A tyrosine stood out at this site on a bacterial RNA polymerase sigma-70 region 2 domain-containing protein, its ring set in a helical surface of leucines, isoleucines and alanines, with several arginines nearby.

Target sequence: MSPDSDHSAPHNDRERRIRELARLWTAAQPTVSAYIASLVYDFRDRDDVLQDVAVAVVDHFEAYDPTRPFLAWALGVARNQVKMYCRTRGRDRHVFDSAAMEAVAEAMAESPQTSVQIARYLADCYAHLDDRARKLCELRYAHGLKPAAIAAAGKQTANTVAKSLQRIREQLRDCIERKTVAGEG

Starting minibinder, 68 residues: MSPEERFERLSGEVVERYAPDEPPEVKEAIRRRLEDNRDELIEILERFRDNEEKAKIGFELYYLIFIN

All structures, and every rise or fall in binding, came from computation and were never checked by experiment.

That tyrosine was target Y141. In the starting model, binder helix 3 laid I57, E60, L61 and L64 against it, while helix 2 covered the target stretch from S115 to A123. Each candidate was built on the best design so far, the baseline, and compared with it.

E46A/I57Y sent predicted affinity sharply down, and no reliable bound arrangement emerged. Binder E46, on helix 2, had made no steady contact, whereas I57 had nestled among target Y126, C137, E138, Y141 and A142. A tyrosine was plausibly too large for that pocket, although the substitutions were not separated.

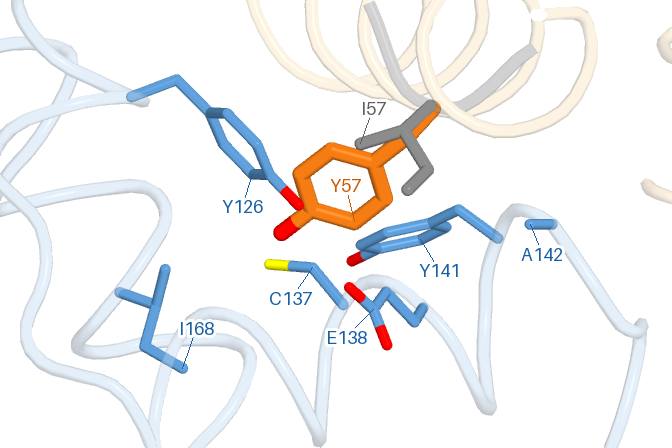
I57Y laid onto the earlier pose near target Y126, C137 and Y141, with the old side chain gray, the new one orange and target residues blue. Dashes in these pictures mark polar contacts in a single prediction; the text goes by what most predictions agree on, which may be fewer bonds.

With D39E/E60R, predicted affinity fell steeply, and the binder could not be placed with confidence. Its D39, on helix 2, had lacked a steady partner, while E60 had rested on target Y141. Bringing a long, positive side chain toward an arginine-rich surface seemed the likelier problem.

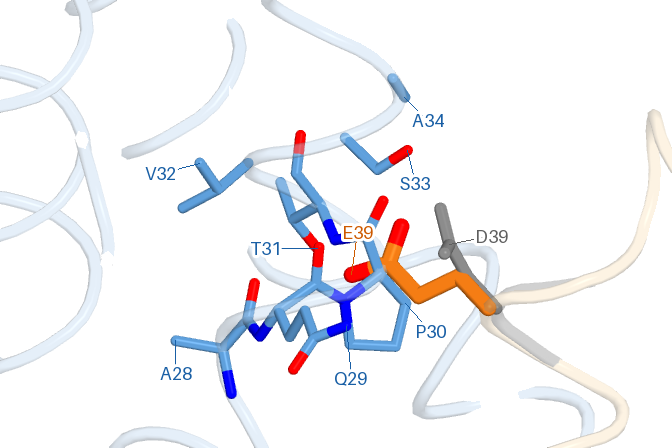
D39E laid onto the earlier pose, with target A28 through A34.

E53A/I57L also caused a large fall in predicted affinity and left the pose uncertain. On binder helix 3, alanine could not keep the hydrogen bond from E53 to target H143. Leucine, though as hydrophobic as I57, branches differently and may have fitted poorly beside target Y126 and Y141.

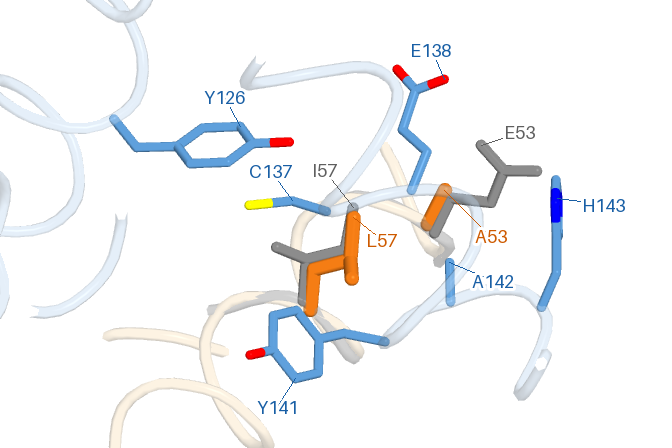
E53A and I57L laid onto the earlier pose, with target Y126, Y141, A142 and H143.

Y62R/F66I lowered predicted affinity greatly and gave no dependable complex. These aromatic residues, late in binder helix 3, had covered hydrophobic target side chains: Y62 lay on L122, and F66 on I118 and I176. A charge and a smaller side chain presumably suited that patch less well.

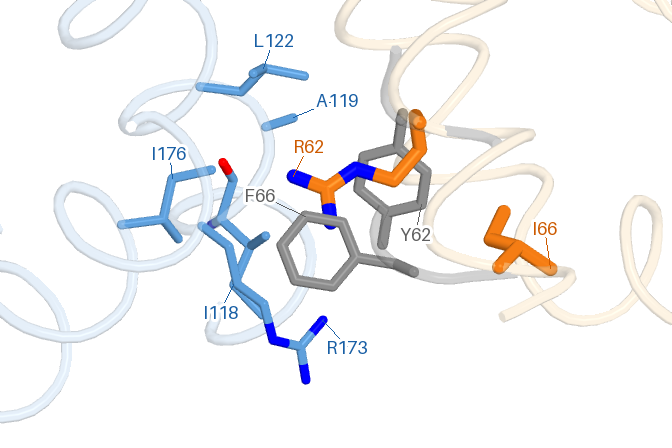
Y62R and F66I laid onto the earlier pose, with target I118, L122 and I176.

For R17V/I44K, predicted affinity was again far lower, with no convincing pose. Removing R17 from binder helix 1 might have eased repulsion with target R140. On helix 2, however, lysine replaced an isoleucine that had lain on target A119, possibly burying a positive charge next to target R120.

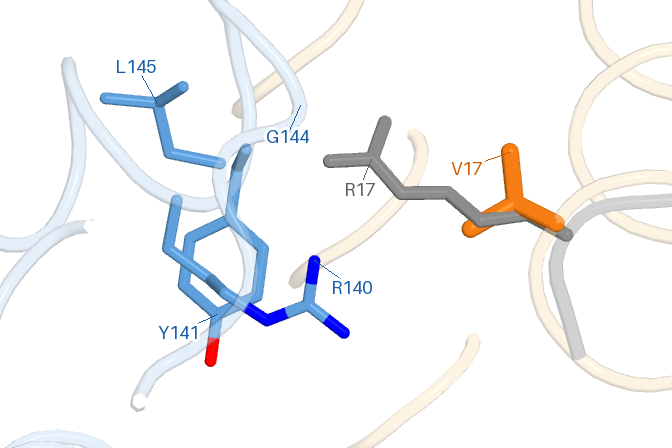
R17V laid onto the earlier pose, with target R140, Y141 and G144.

E60S/F66Y raised predicted affinity greatly and became the baseline. Binder S60 still touched target Y141, and Y66 still met target I118 and I176. Elsewhere, binder Y18 settled onto target R140 and Y141, and binder R17 no longer sat close to the like charge of R140. Binder Y62 and I65 lost target L122 and L172, respectively. The small serine may have let helix 1 approach more favorably, but neither substitution was tried alone.

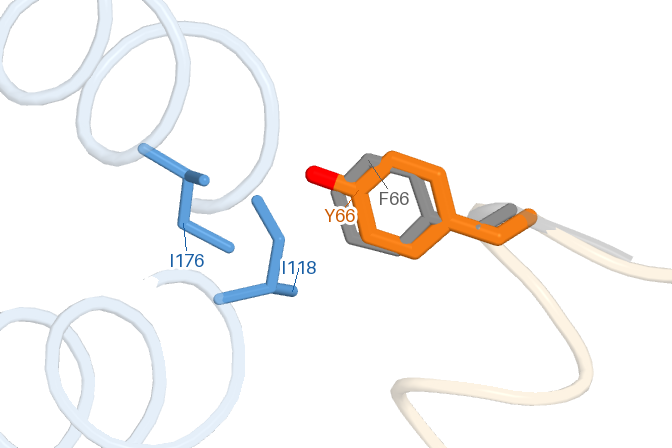
F66Y, with the old binder laid onto the new pose, beside target I118 and I176.

After E40Q/I57T, predicted affinity dropped far below the new baseline. The pose shifted, and binder position 40, on helix 2, kept target S115 but lost I118. Binder T57 retained target Y126, C137 and Y141 but no longer reached E138 or A142, suggesting that a smaller, polar residue underfilled the pocket.

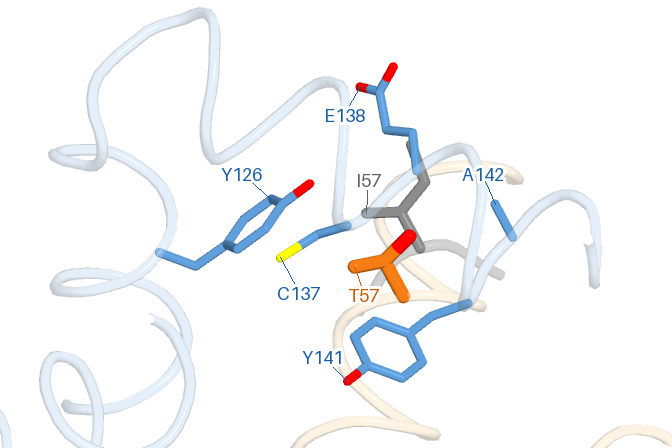
I57T among target Y126, C137, E138, Y141 and A142.

D36E left predicted affinity about level and was not kept. Neither acid at this helix 2 position touched the target steadily, and binder Y66 slipped off target I118 at no evident cost.

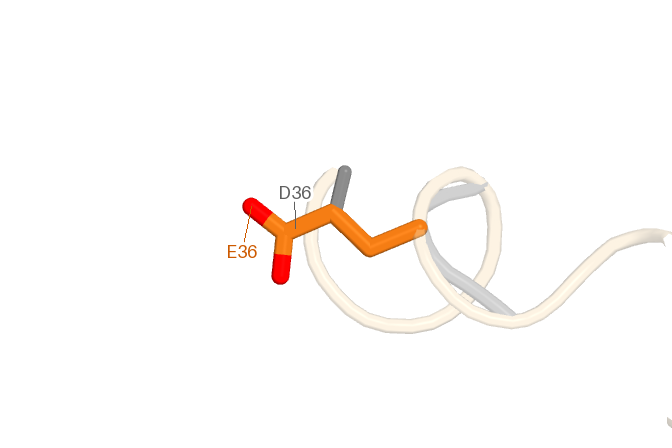
D36E, with the old binder laid onto the new pose and no target residue near enough to draw.

With E40Q alone, predicted affinity rose, and the substitution was carried forward. Binder Q40 gave up target I118 but stayed against S115 and formed a hydrogen bond to its backbone. An amide can donate such a bond where a carboxylate cannot, which probably explained the gain. This also pointed to I57T as the source of the fall with E40Q/I57T.

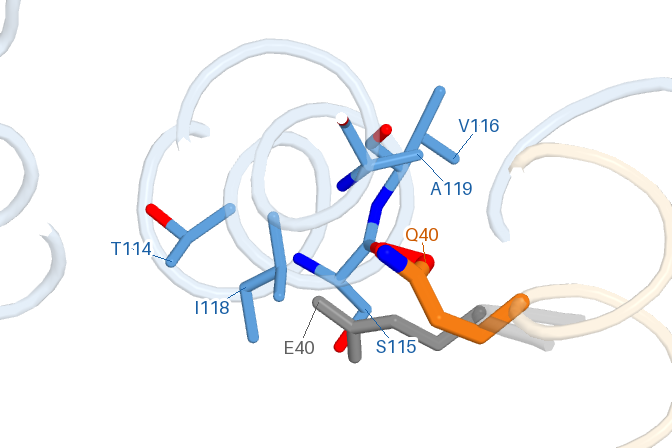
E40Q beside target S115, V116 and I118.

R17N/Y18V made no appreciable difference to predicted affinity, so the baseline stood. On binder helix 1, N17 hydrogen-bonded to target R140 and the backbone of R140 and Y141, and nearby binder D21 gained a salt bridge to target K146. But binder V18 only grazed R140, where the tyrosine had covered both R140 and Y141, and binder E53 lost its bond to target H143. Gains and losses may have cancelled.

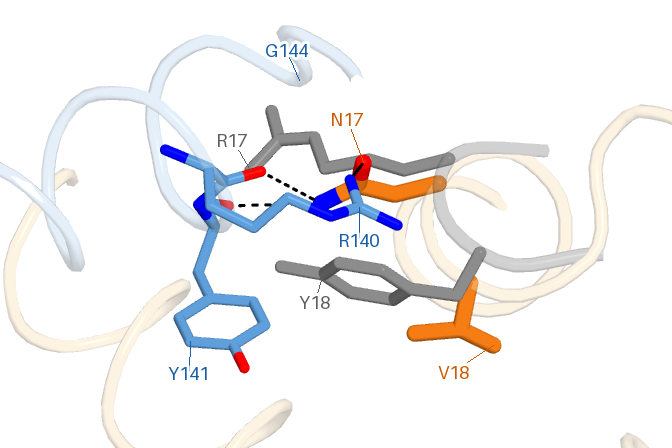
R17N and Y18V, with the old binder laid onto the new pose, near target R140, Y141 and G144.

E43D/F48H cut predicted affinity heavily, leaving no trustworthy pose. On binder helix 2, E43 had leaned on target V116 and A119, and F48 on target A123. A shorter acid and a more polar ring probably covered these small nonpolar residues less well.

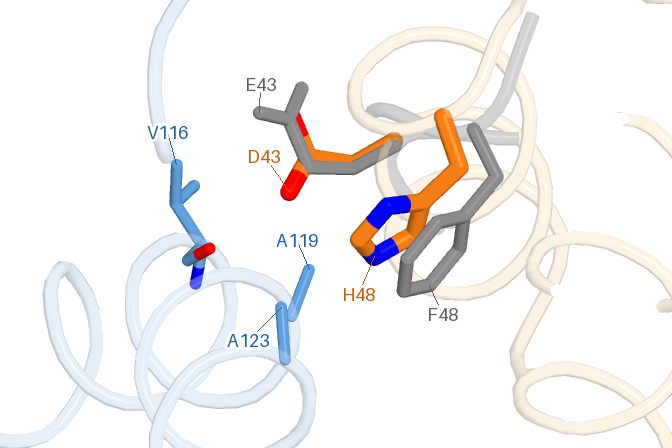
E43D and F48H laid onto the earlier pose, with target V116, A119 and A123.

L64I brought a steep fall in predicted affinity. The leucine on binder helix 3 had spanned target Y141 and R169, but isoleucine reached only R169, and binder L61 lost its own contact with that arginine. Moving the branch closer to the backbone apparently cost the reach needed here.

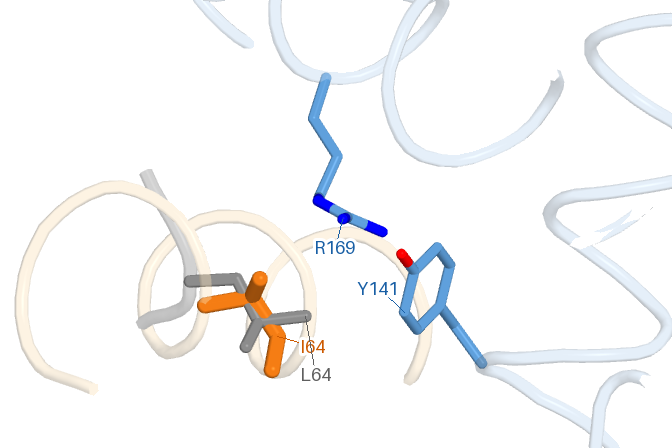
L64I, with the old binder laid onto the new pose, beside target Y141 and R169.

Under K56T, predicted affinity held roughly steady, and the lysine was retained. It had rested on target A142 from helix 3, whereas threonine merely brushed target Y141 and A142, so that contact seemed to contribute little.

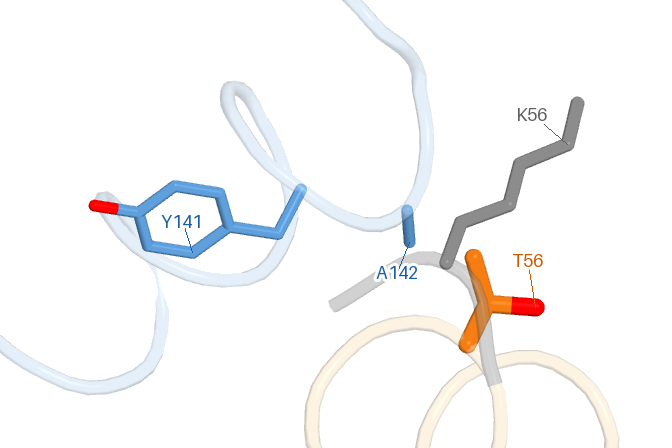
K56T near target Y141 and A142.

I65V made predicted affinity fall sharply, and the binder's placement became unreliable. Near the end of helix 3, I65 had lain against target R169 and R173, whose long side chains offer nonpolar surface as well as charge. Valine, one carbon smaller, was perhaps too short to use it.

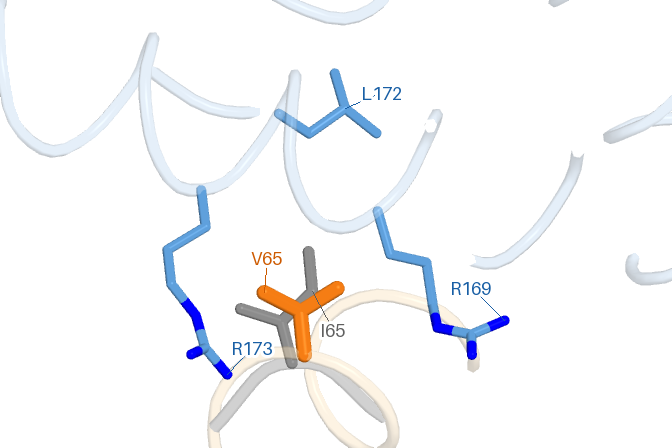
I65V laid onto the earlier pose, with target R169, L172 and R173.

Y18E/E53D lifted predicted affinity, and both substitutions entered the baseline. Binder E18 traded the tyrosine's packing on target R140 and Y141 for a salt bridge with R140. Binder R17 now lay against R140, losing its bond to the target Y141 backbone. Binder D53 kept target A142 but lost the hydrogen bond to H143. The salt bridge was a plausible source of the rise, though no candidate isolated it.

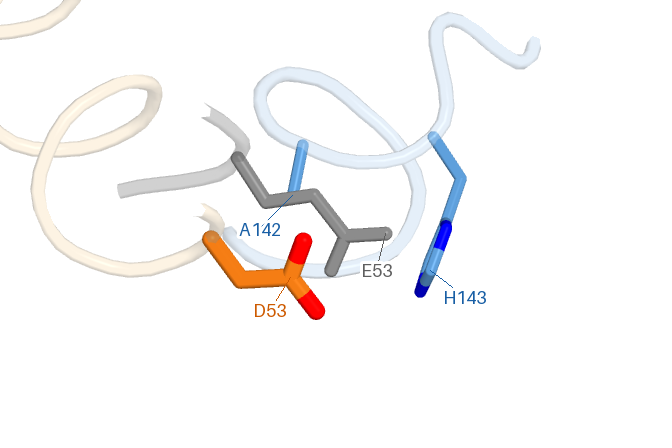
E53D beside target A142 and H143.

With P20G/G58V, predicted affinity fell. Binder position 20, in a loop, had no steady contact before or after. On helix 3, G58 had scarcely reached target L122, whereas valine pressed against it, and the pose shifted. Binder Y62, I65 and Y66 all gained hydrophobic contacts, without net benefit.

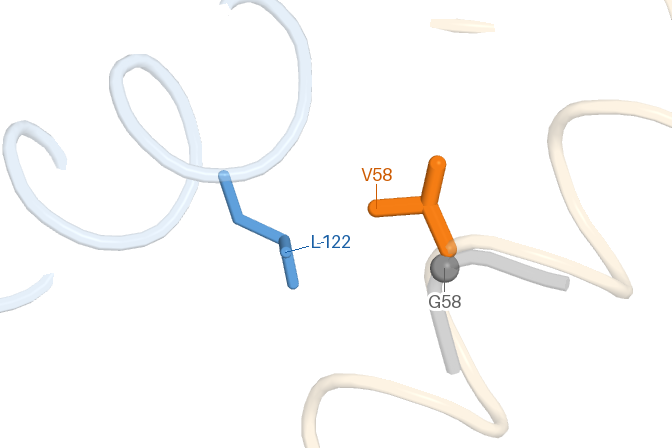
G58V beside target L122.

G58V by itself also lowered predicted affinity. The valine met target L122 and Y126, the binder moved again, and its Y62 left target I118 for A119 and L122. This suggested that glycine let helix 3 sit close, and that added bulk displaced it.

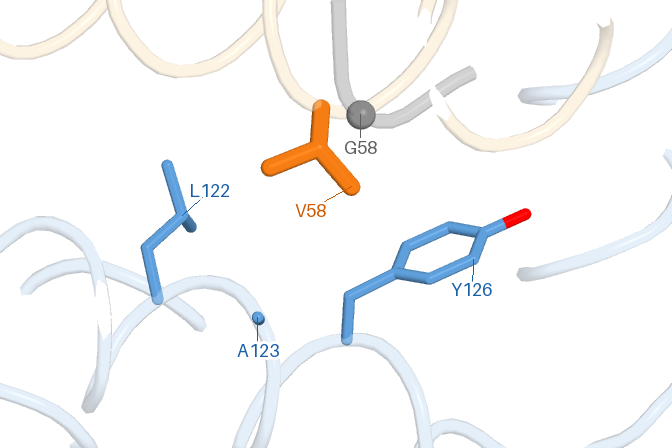
G58V with target L122, A123 and Y126.

A29E/G58V likewise fell below the baseline in predicted affinity. Binder position 29, on helix 2, had no steady partner in either form. V58 again met target L122 and Y126 in a shifted pose, and the glutamate did not make up the loss.

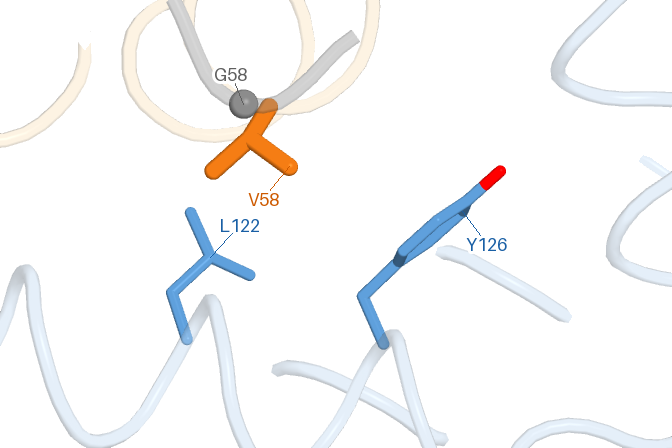
G58V with target L122 and Y126.

The best design overall carried Y18E/E40Q/E53D/E60S/F66Y. Its predicted affinity was far above that of the start, and its interface was modelled with confidence.

Final sequence: MSPEERFERLSGEVVEREAPDEPPEVKEAIRRRLEDNRDQLIEILERFRDNEDKAKIGFSLYYLIYIN

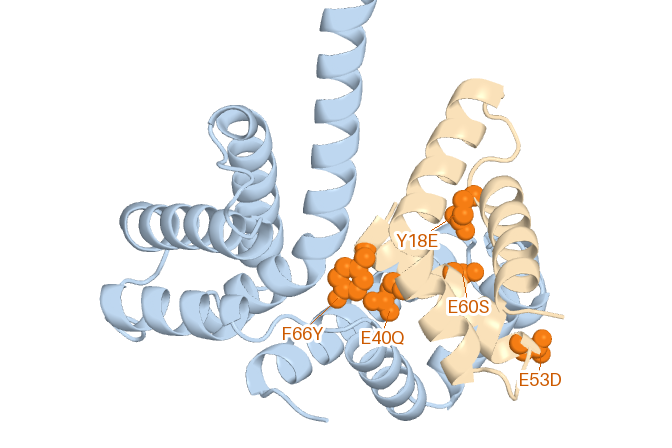
The whole final complex, with the target pale blue, the binder pale orange and side chains that differ from the start as orange spheres.

The predictions favored a closely fitted hydrophobic face on binder helix 3: I57 in the pocket around target Y126 and Y141, L61 and L64 across target Y141 and R169, and I65 against target R169 and R173. Even L64I and I65V were costly, as was every candidate that replaced I57. Glycine was preferred to valine at binder position 58, despite valine's added contacts. Binder S60 and Y66 were favored as a pair, although Y66 ended up against target P30, leaving its role uncertain.

Around that core, the predictions favored an amide at binder position 40 to bond with the backbone of target S115, and an acid at 18 facing target R140, introduced together with D53. They also favored keeping nonpolar I44 and F48 on the binder over target A119 and A123, though each was changed only alongside another substitution. Binder positions 36 and 56 tolerated the changes tried. The things to avoid appeared to be reshaping the aliphatic core, adding bulk opposite target L122, and bringing new positive charges into this arginine-rich interface.